Side-chain edits in a minibinder against a TIGR03792 family protein

The target is a TIGR03792 family protein from Okeania, possibly a single domain of it: MIIEWLQFKIEESLKEKFLQKDREIWTSFLALQMGFLKKEVWLDSYRGNEVIIVVYWESREQWKSMSQVLLQETESKFREVLGMENYSLLDSREYEVEVTYPHGPHLLSV

The starting binder is: QNAERRVPLSPRERSLVRRAREAARDYLAGGLDPEEADEIGDAAAEHLDELLRRLALSEEELDQIESRLQYIIRRLRAAQ

Modelled complex:
């Protein structure tokens, strides 16, 4: 399992719009991609203008096999709606999950 | 504006859009309330519809989309 970690700085008055458009444009697209497992959106408890987006993938191979054309079209739509001046990617990281300690079997059956 | 494909979507493409709505809605429903799940399903359908109208996707690309949707639907049925 591989984790894509993205740190965004967002114009604070547009944070709600960012979250809404991220759901409508990116999450809806990612939900249909081979190897997508889940997505989390982390809100900083103190810095209201920062958002962390975390995407869980079955494998790096599946994550990197996504159509570049579809990715570019999706990104272009998001940039057009938000405006490029209103958010920025501060950092991007990748993590391999070494181990997961599940809370119980019912969490694995969804 | 007029860069989009002017021909109606094929029966296969329309079926993919309908299944995309259902699959995205149901796949994410466990983590969302019903209204949010419906919004995600609608957004996925609109996004795929727009991509199909703007881009001449290859049969291989359509096969990959269909395979993902079939996988999601099978997983959801097994979890019932």

All structures and outcomes here are computed predictions, and no binding has been measured.

What does p.Arg54Gln do in the binder's second helix? The candidate is predicted to bind about as well as the starting design, which remains the parent, the design on which edits are made. Arg54 forms a salt bridge with target Glu73, which neutral glutamine cannot do. That pairing may be dispensable, although the candidate's placement on the target is uncertain.

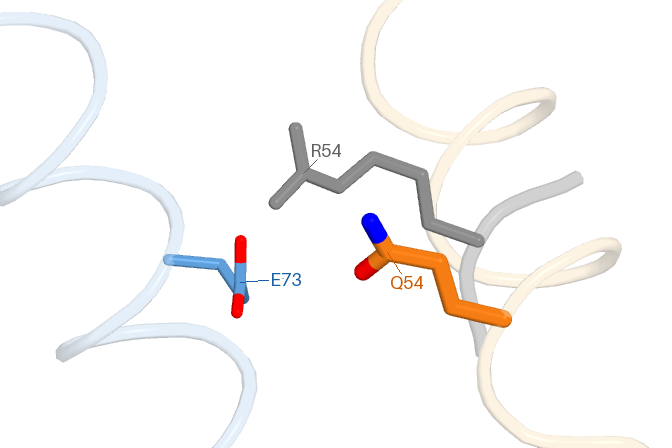
The edit p.Arg54Gln beside target Glu73, with the old side chain in gray, the new one in orange and the target in blue. Dashes in these pictures mark polar contacts in a single prediction; the text counts only contacts that most of the models share.

How does p.Leu32Pro/p.Gly41Ala/p.Gln70Glu fare? It is a poorer predicted binder than the parent. These binder positions, in a loop, the second helix and the third helix respectively, have no consistent contact with the target, so contacts do not explain the result.

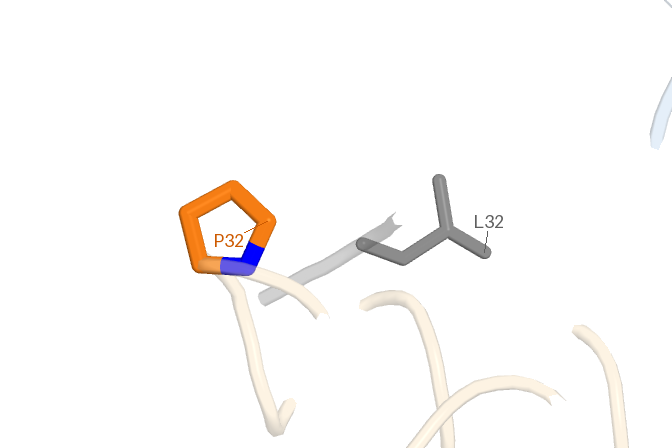
The edit p.Leu32Pro overlaid on the parent's pose, with no target residue near enough to draw.

What follows from p.Arg68Tyr in the third helix? The edit is predicted to be damaging. Arg68 lies against target Leu32, Gln33 and Met34 and hydrogen-bonds to the backbone of Gln33 and Phe36. Tyrosine's contacts are unresolved, but a rigid ring probably cannot mimic the way arginine's tip donates hydrogen bonds to several backbone oxygens.

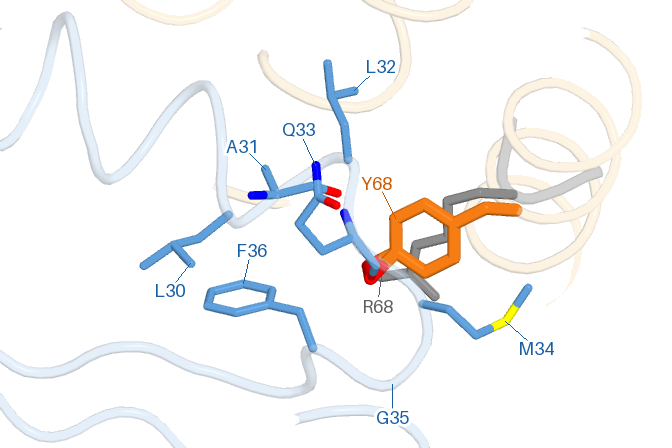
The edit p.Arg68Tyr beside target residues Leu30 through Phe36.

How does p.Glu39Pro/p.Leu55Ile compare with the parent? It is predicted to bind worse. Binder Leu55, in a loop, touches target Val69 and Glu73, while binder Glu39 has no lasting target contact. No reliable complex emerges. Proline may disrupt the second helix, though the edits are not tested separately.

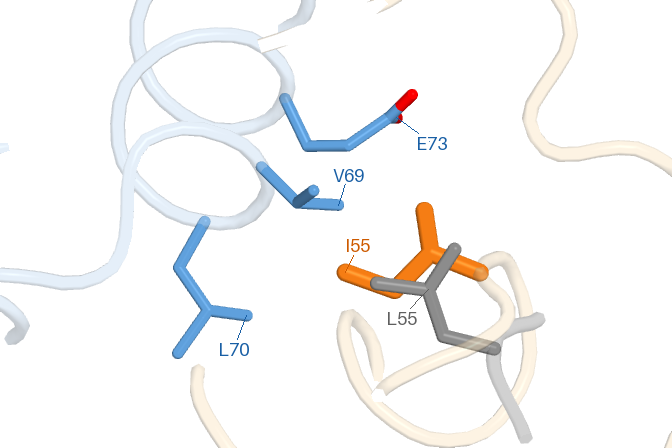
The edit p.Leu55Ile near target Val69, Leu70 and Glu73.

What happens with p.Arg54Asn/p.Leu55Phe/p.Arg68Val? This candidate is a poorer predicted binder, and its placement is unclear. It removes the charge that pairs with target Glu73, adds bulk near target Val69, and loses the side chain that bonds to the target's Gln33 and Phe36 backbone. Any of these could contribute.

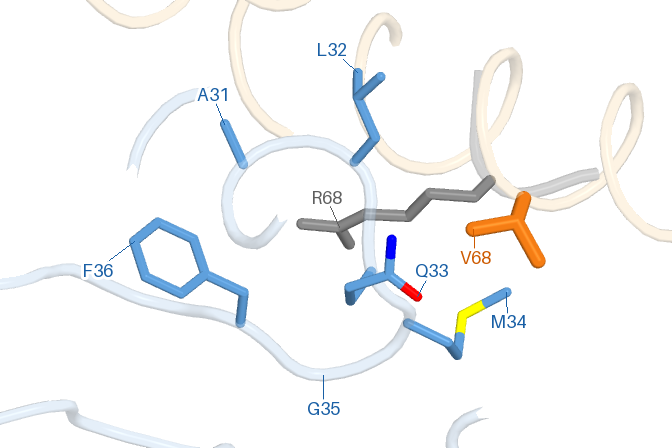
The edit p.Arg68Val overlaid on the parent's pose, beside target Ala31 through Phe36.

What is the effect of p.Ile40Ser/p.His47Leu in the second helix? The pair is predicted to be damaging. Ile40 rests against target Arg23, while His47 touches target Phe29 and hydrogen-bonds to Thr74. The new contacts are uncertain, but serine offers less nonpolar surface and leucine's side chain cannot hydrogen-bond, so both sites may suffer.

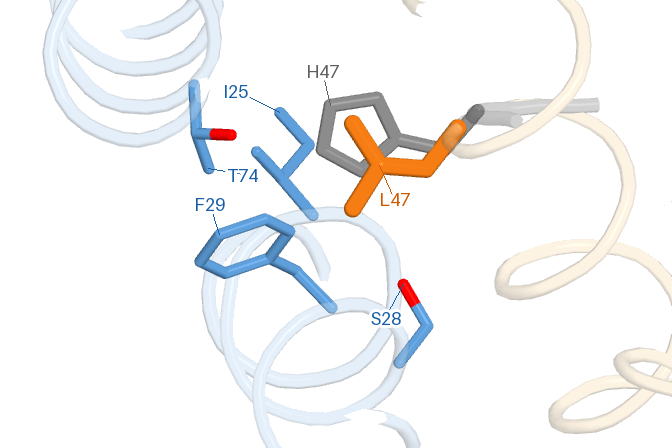
The edit p.His47Leu overlaid on the parent's pose, near target Ile25, Ser28, Phe29 and Thr74.

Where does p.Ile40Val/p.Ala44Ile/p.Leu55Gly leave the design? The combination is predicted to be tolerated, with no clear gain, so the parent stays. Ile40 meets target Arg23, Ala44 meets target Ser28, and Leu55 meets target Val69 and Glu73. These positions may be permissive, or gains may offset losses; without a dependable modelled complex, both remain possible.

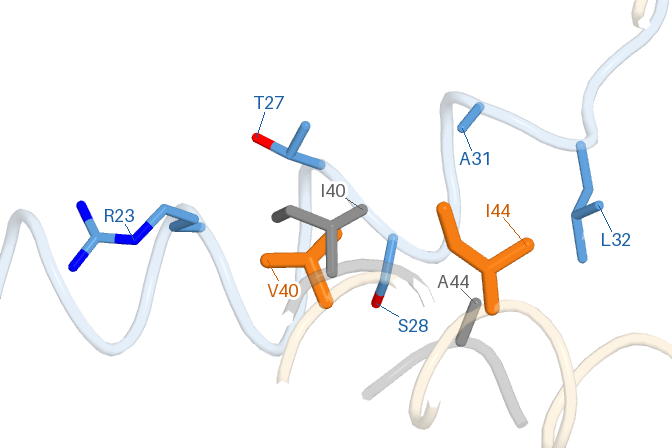
The edits p.Ala44Ile/p.Ile40Val near target Arg23, Thr27, Ser28, Ala31 and Leu32.

What does p.Leu28Glu do in the first helix? The candidate is predicted to bind worse. Leu28 covers target Thr27 and Ala31. Glutamate's position is unsettled, but a carboxylate probably suits their methyl groups poorly, since burying a charge without a partner is costly.

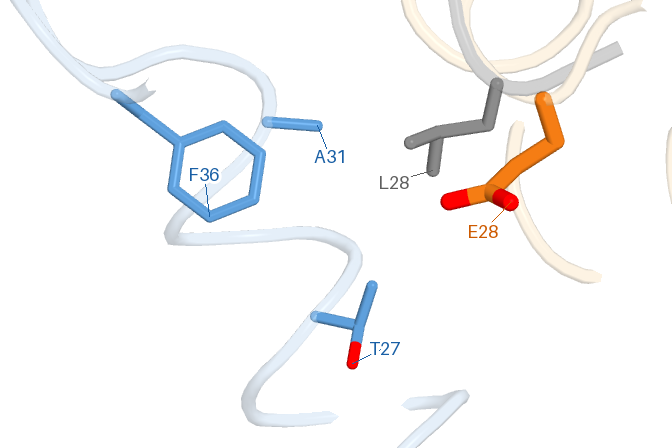
The edit p.Leu28Glu near target Thr27, Ala31 and Phe36.

And p.Leu28Tyr/p.Leu55Lys? The result is a poorer predicted binder. A larger ring replaces the leucine facing target Thr27 and Ala31, and a charged chain replaces the one facing target Val69 and Glu73. Position 28 may prefer an aliphatic side chain, but the new geometry is doubtful and lysine could share the blame.

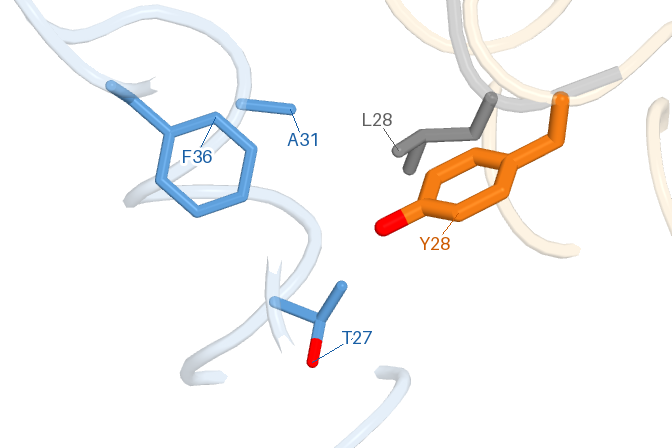
The edit p.Leu28Tyr overlaid on the parent's pose, near target Thr27, Ala31 and Phe36.

How does p.Leu55Asp/p.Arg68Lys turn out? The candidate is predicted to bind worse than the parent. Leu55 rests on target Val69 and Glu73, while Arg68 runs along target Leu32, Gln33 and Met34 and bonds to the Gln33 and Phe36 backbone. Neither new side chain can be located with confidence. Aspartate may be repelled by target Glu73, and lysine, though still positive, lacks the broad guanidinium group that can bridge two backbone oxygens. Either edit could account for the loss.

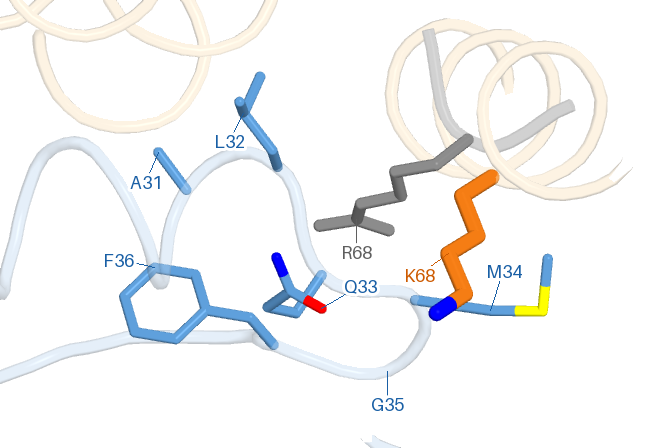
The edit p.Arg68Lys beside target Ala31 through Phe36.

What comes of p.Ala24Leu in the first helix? This candidate is predicted to bind far better and becomes the parent. Alanine only grazes target Leu32, whereas leucine settles against both Ser28 and Leu32, plausibly filling a gap with nonpolar surface. Elsewhere, binder His47 gains contact with target Lys77, and binder Gln64 with target Met34. The gain comes even though binder Tyr27 loses its contact with target Phe36 and its hydrogen bond to the Leu37 backbone, and binder Leu28 leaves target Ala31.

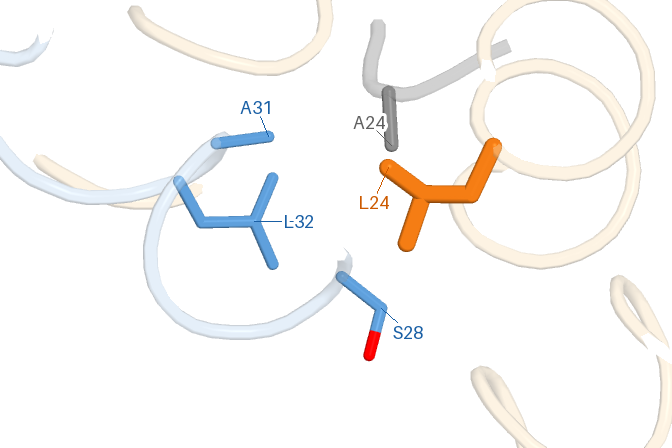
The edit p.Ala24Leu near target Ser28, Ala31 and Leu32.

How does this parent respond to p.His47Glu/p.Leu51Ile/p.Leu55Gly? The edits are predicted to be severely damaging, and the new contacts cannot be assigned. His47 sits among target Ile25, Thr74 and Lys77, hydrogen-bonding to Thr74. Leu51 meets target Phe29, Leu70 and Glu73, and Leu55 meets target Val69 and Leu70. Glycine at 55 appears in an earlier tolerated combination, which tentatively points to the charge at 47 or the altered branching at 51.

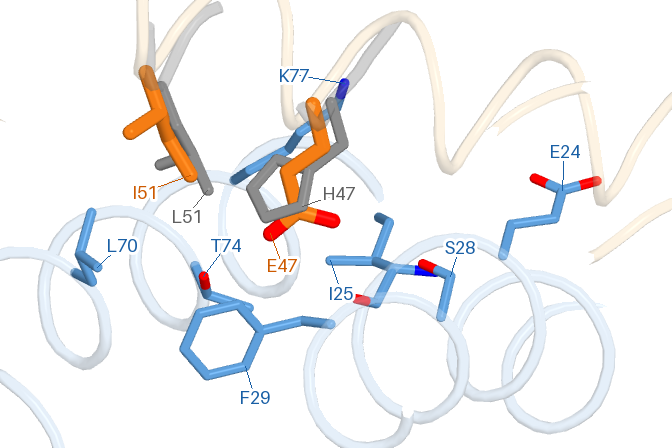
The edits p.His47Glu/p.Leu51Ile overlaid on the parent's pose, near target Ile25, Phe29, Leu70, Thr74 and Lys77.

What about p.Ala43Arg/p.Glu50Tyr in the second helix? The candidate is a better predicted binder, and both edits are carried forward. Arg43 touches target Glu24, as alanine does. Tyr50 trades a salt bridge with target Lys77 for a hydrogen bond to target Glu73, which also gains packing from binder Arg54 and loses it from Leu51. A positive charge and a hydroxyl donor may both suit these target glutamates, though neither edit can be credited alone.

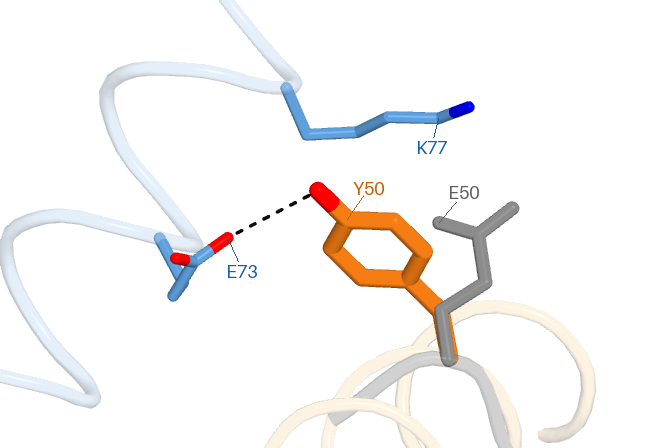
The edit p.Glu50Tyr near target Glu73 and Lys77.

What does p.Gln64Glu/p.Ile72Val do in the third helix? The candidate is predicted to bind far worse. Gln64 lies against target Met34 and Ile72 against target Ala31, but Glu64 merely brushes Met34, and Val72 only skims Ala31 and Leu32. Binder Arg68 also loses its hydrogen bond to the target's Phe36 backbone. Together, these modest changes appear to loosen the helix's fit.

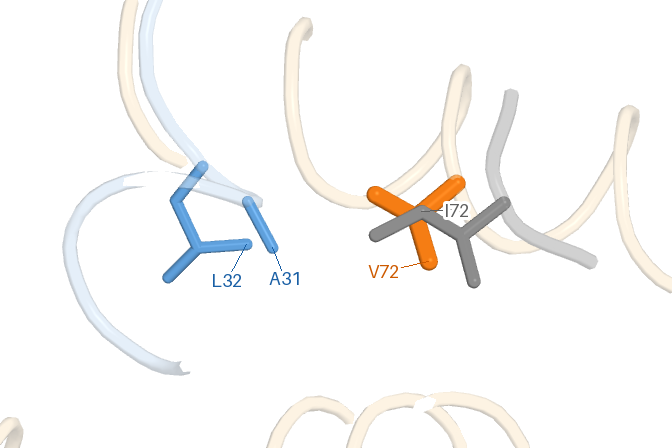
The edit p.Ile72Val near target Ala31 and Leu32.

How does p.His47Asp/p.Ile65Thr fare? It is a much poorer predicted binder, with no trustworthy placement. Ile65, in the third helix, only just reaches target Leu32, while His47 engages target Ile25, Thr74 and Lys77. As with glutamate, an acid at 47 may be ill suited to this partly nonpolar site despite the nearby lysine, although neither acid is tested alone.

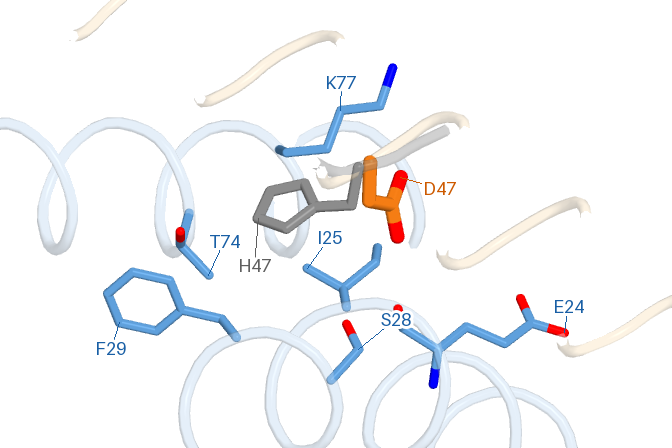
The edit p.His47Asp overlaid on the parent's pose, near target Glu24, Ile25, Phe29, Thr74 and Lys77.

What results from p.Ala44Lys/p.Leu48Trp/p.Leu51Asn in the second helix? The set is predicted to be highly damaging. Ala44 lightly contacts target Glu24 and Ser28, Leu48 meets target Leu32, and Leu51 meets target Phe29 and Leu70. The new arrangement is uncertain, but adding charge, bulk and polarity probably spoils a largely hydrophobic fit.

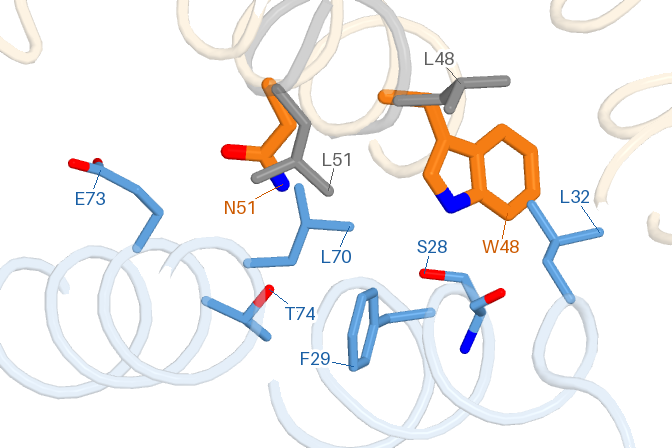
The edits p.Leu51Asn/p.Leu48Trp overlaid on the parent's pose, near target Phe29, Leu32 and Leu70.

What happens with p.Leu24Ala/p.His47Tyr/p.Ser58Pro? This candidate is predicted to bind better and becomes the parent. Tyr47 keeps histidine's contacts with target Ile25 and Thr74, including the hydrogen bond, and reaches Ser28 and Phe29 instead of Lys77. Binder loop position 58 has no consistent target contact before or after. The restored Ala24 gives up leucine's close fit with target Ser28 and Leu32, only grazing Ala31 and Leu32.

The binder also shifts. Its Ala20 meets target Leu32, its Tyr27 leaves target Ala31 to touch Phe36 and bond to that residue's backbone, and its Leu28 leaves target Arg23 and Thr27. The larger ring and new seating may make Leu24 unnecessary, but the edits' contributions cannot be separated.

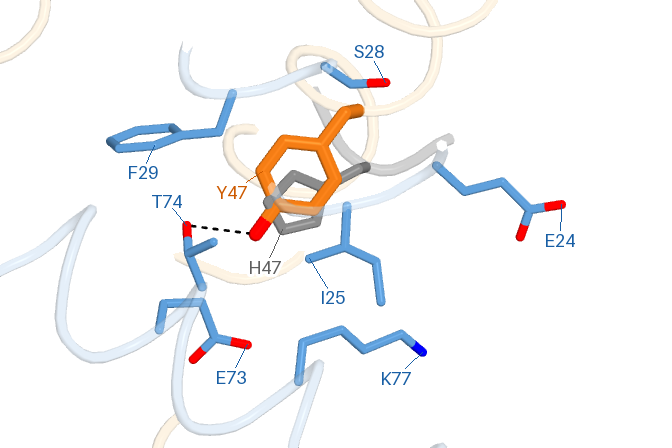
The edit p.His47Tyr near target Ile25, Ser28, Phe29, Thr74 and Lys77.

How does p.Leu51Asp/p.Glu61Ile compare? It is predicted to bind far worse and cannot be placed reliably. Leu51 nestles against target Phe29, Leu70 and Glu73, while Glu61 in the third helix hydrogen-bonds to target Ser67. Aspartate probably clashes chemically with those nonpolar and acidic neighbors, and isoleucine's side chain cannot keep the hydrogen bond.

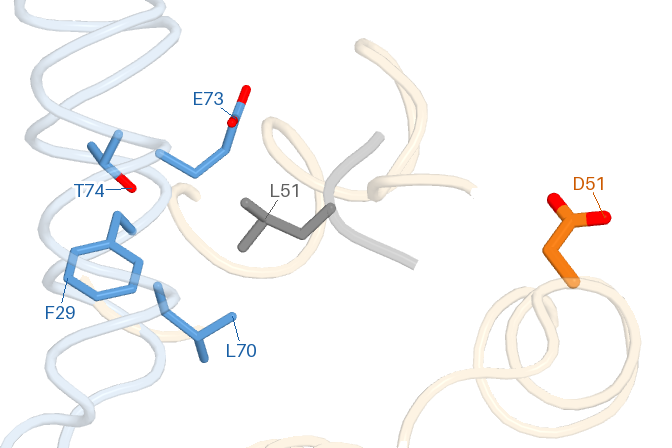
The edit p.Leu51Asp overlaid on the parent's pose, near target Phe29, Leu70, Glu73 and Thr74.

The best design overall carries p.Ala43Arg/p.His47Tyr/p.Glu50Tyr/p.Ser58Pro, has a confidently modelled interface, and is predicted to bind far better than the start: QNAERRVPLSPRERSLVRRAREAARDYLAGGLDPEEADEIGDRAAEYLDYLLRRLALPEEELDQIESRLQYIIRRLRAAQ

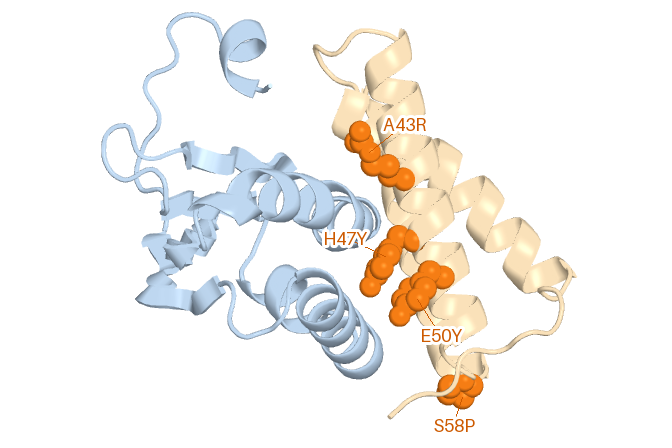
The whole final complex, with the target in pale blue, the binder in pale orange and side chains that differ from the start as orange spheres.

The predictions favor a binder that covers the target's Phe29, Leu32 and Leu70 with nonpolar side chains. Binder Leu51 spans Phe29 and Leu70, while binder Ala20, Ala44, Leu69 and Ile72 surround target Leu32. Position 47 appears to suit an aromatic ring that can hydrogen-bond to target Thr74. Binder Tyr27 and Leu28 cover target Phe36. Leucine at 24 is predicted to be strongly advantageous in the starting design, yet the best design does without it.

Around this center, the favored design pairs binder Tyr50 and Arg54 with target Glu73, Glu61 with target Ser67, and Tyr71 and Arg75 with target Glu58. Binder Arg68 lies on target Met34, now bonding to the Ser65 backbone. Binder Arg43 touches target Glu24, though it sits near the like charge of target Arg23.

The predictions disfavor glutamate at binder position 28 and every candidate that replaces Arg68. On the weaker evidence of combined edits, they also argue against acids at 47, polar residues at 51, proline within the second helix, and shortening Ile72 while placing a negative charge at 64.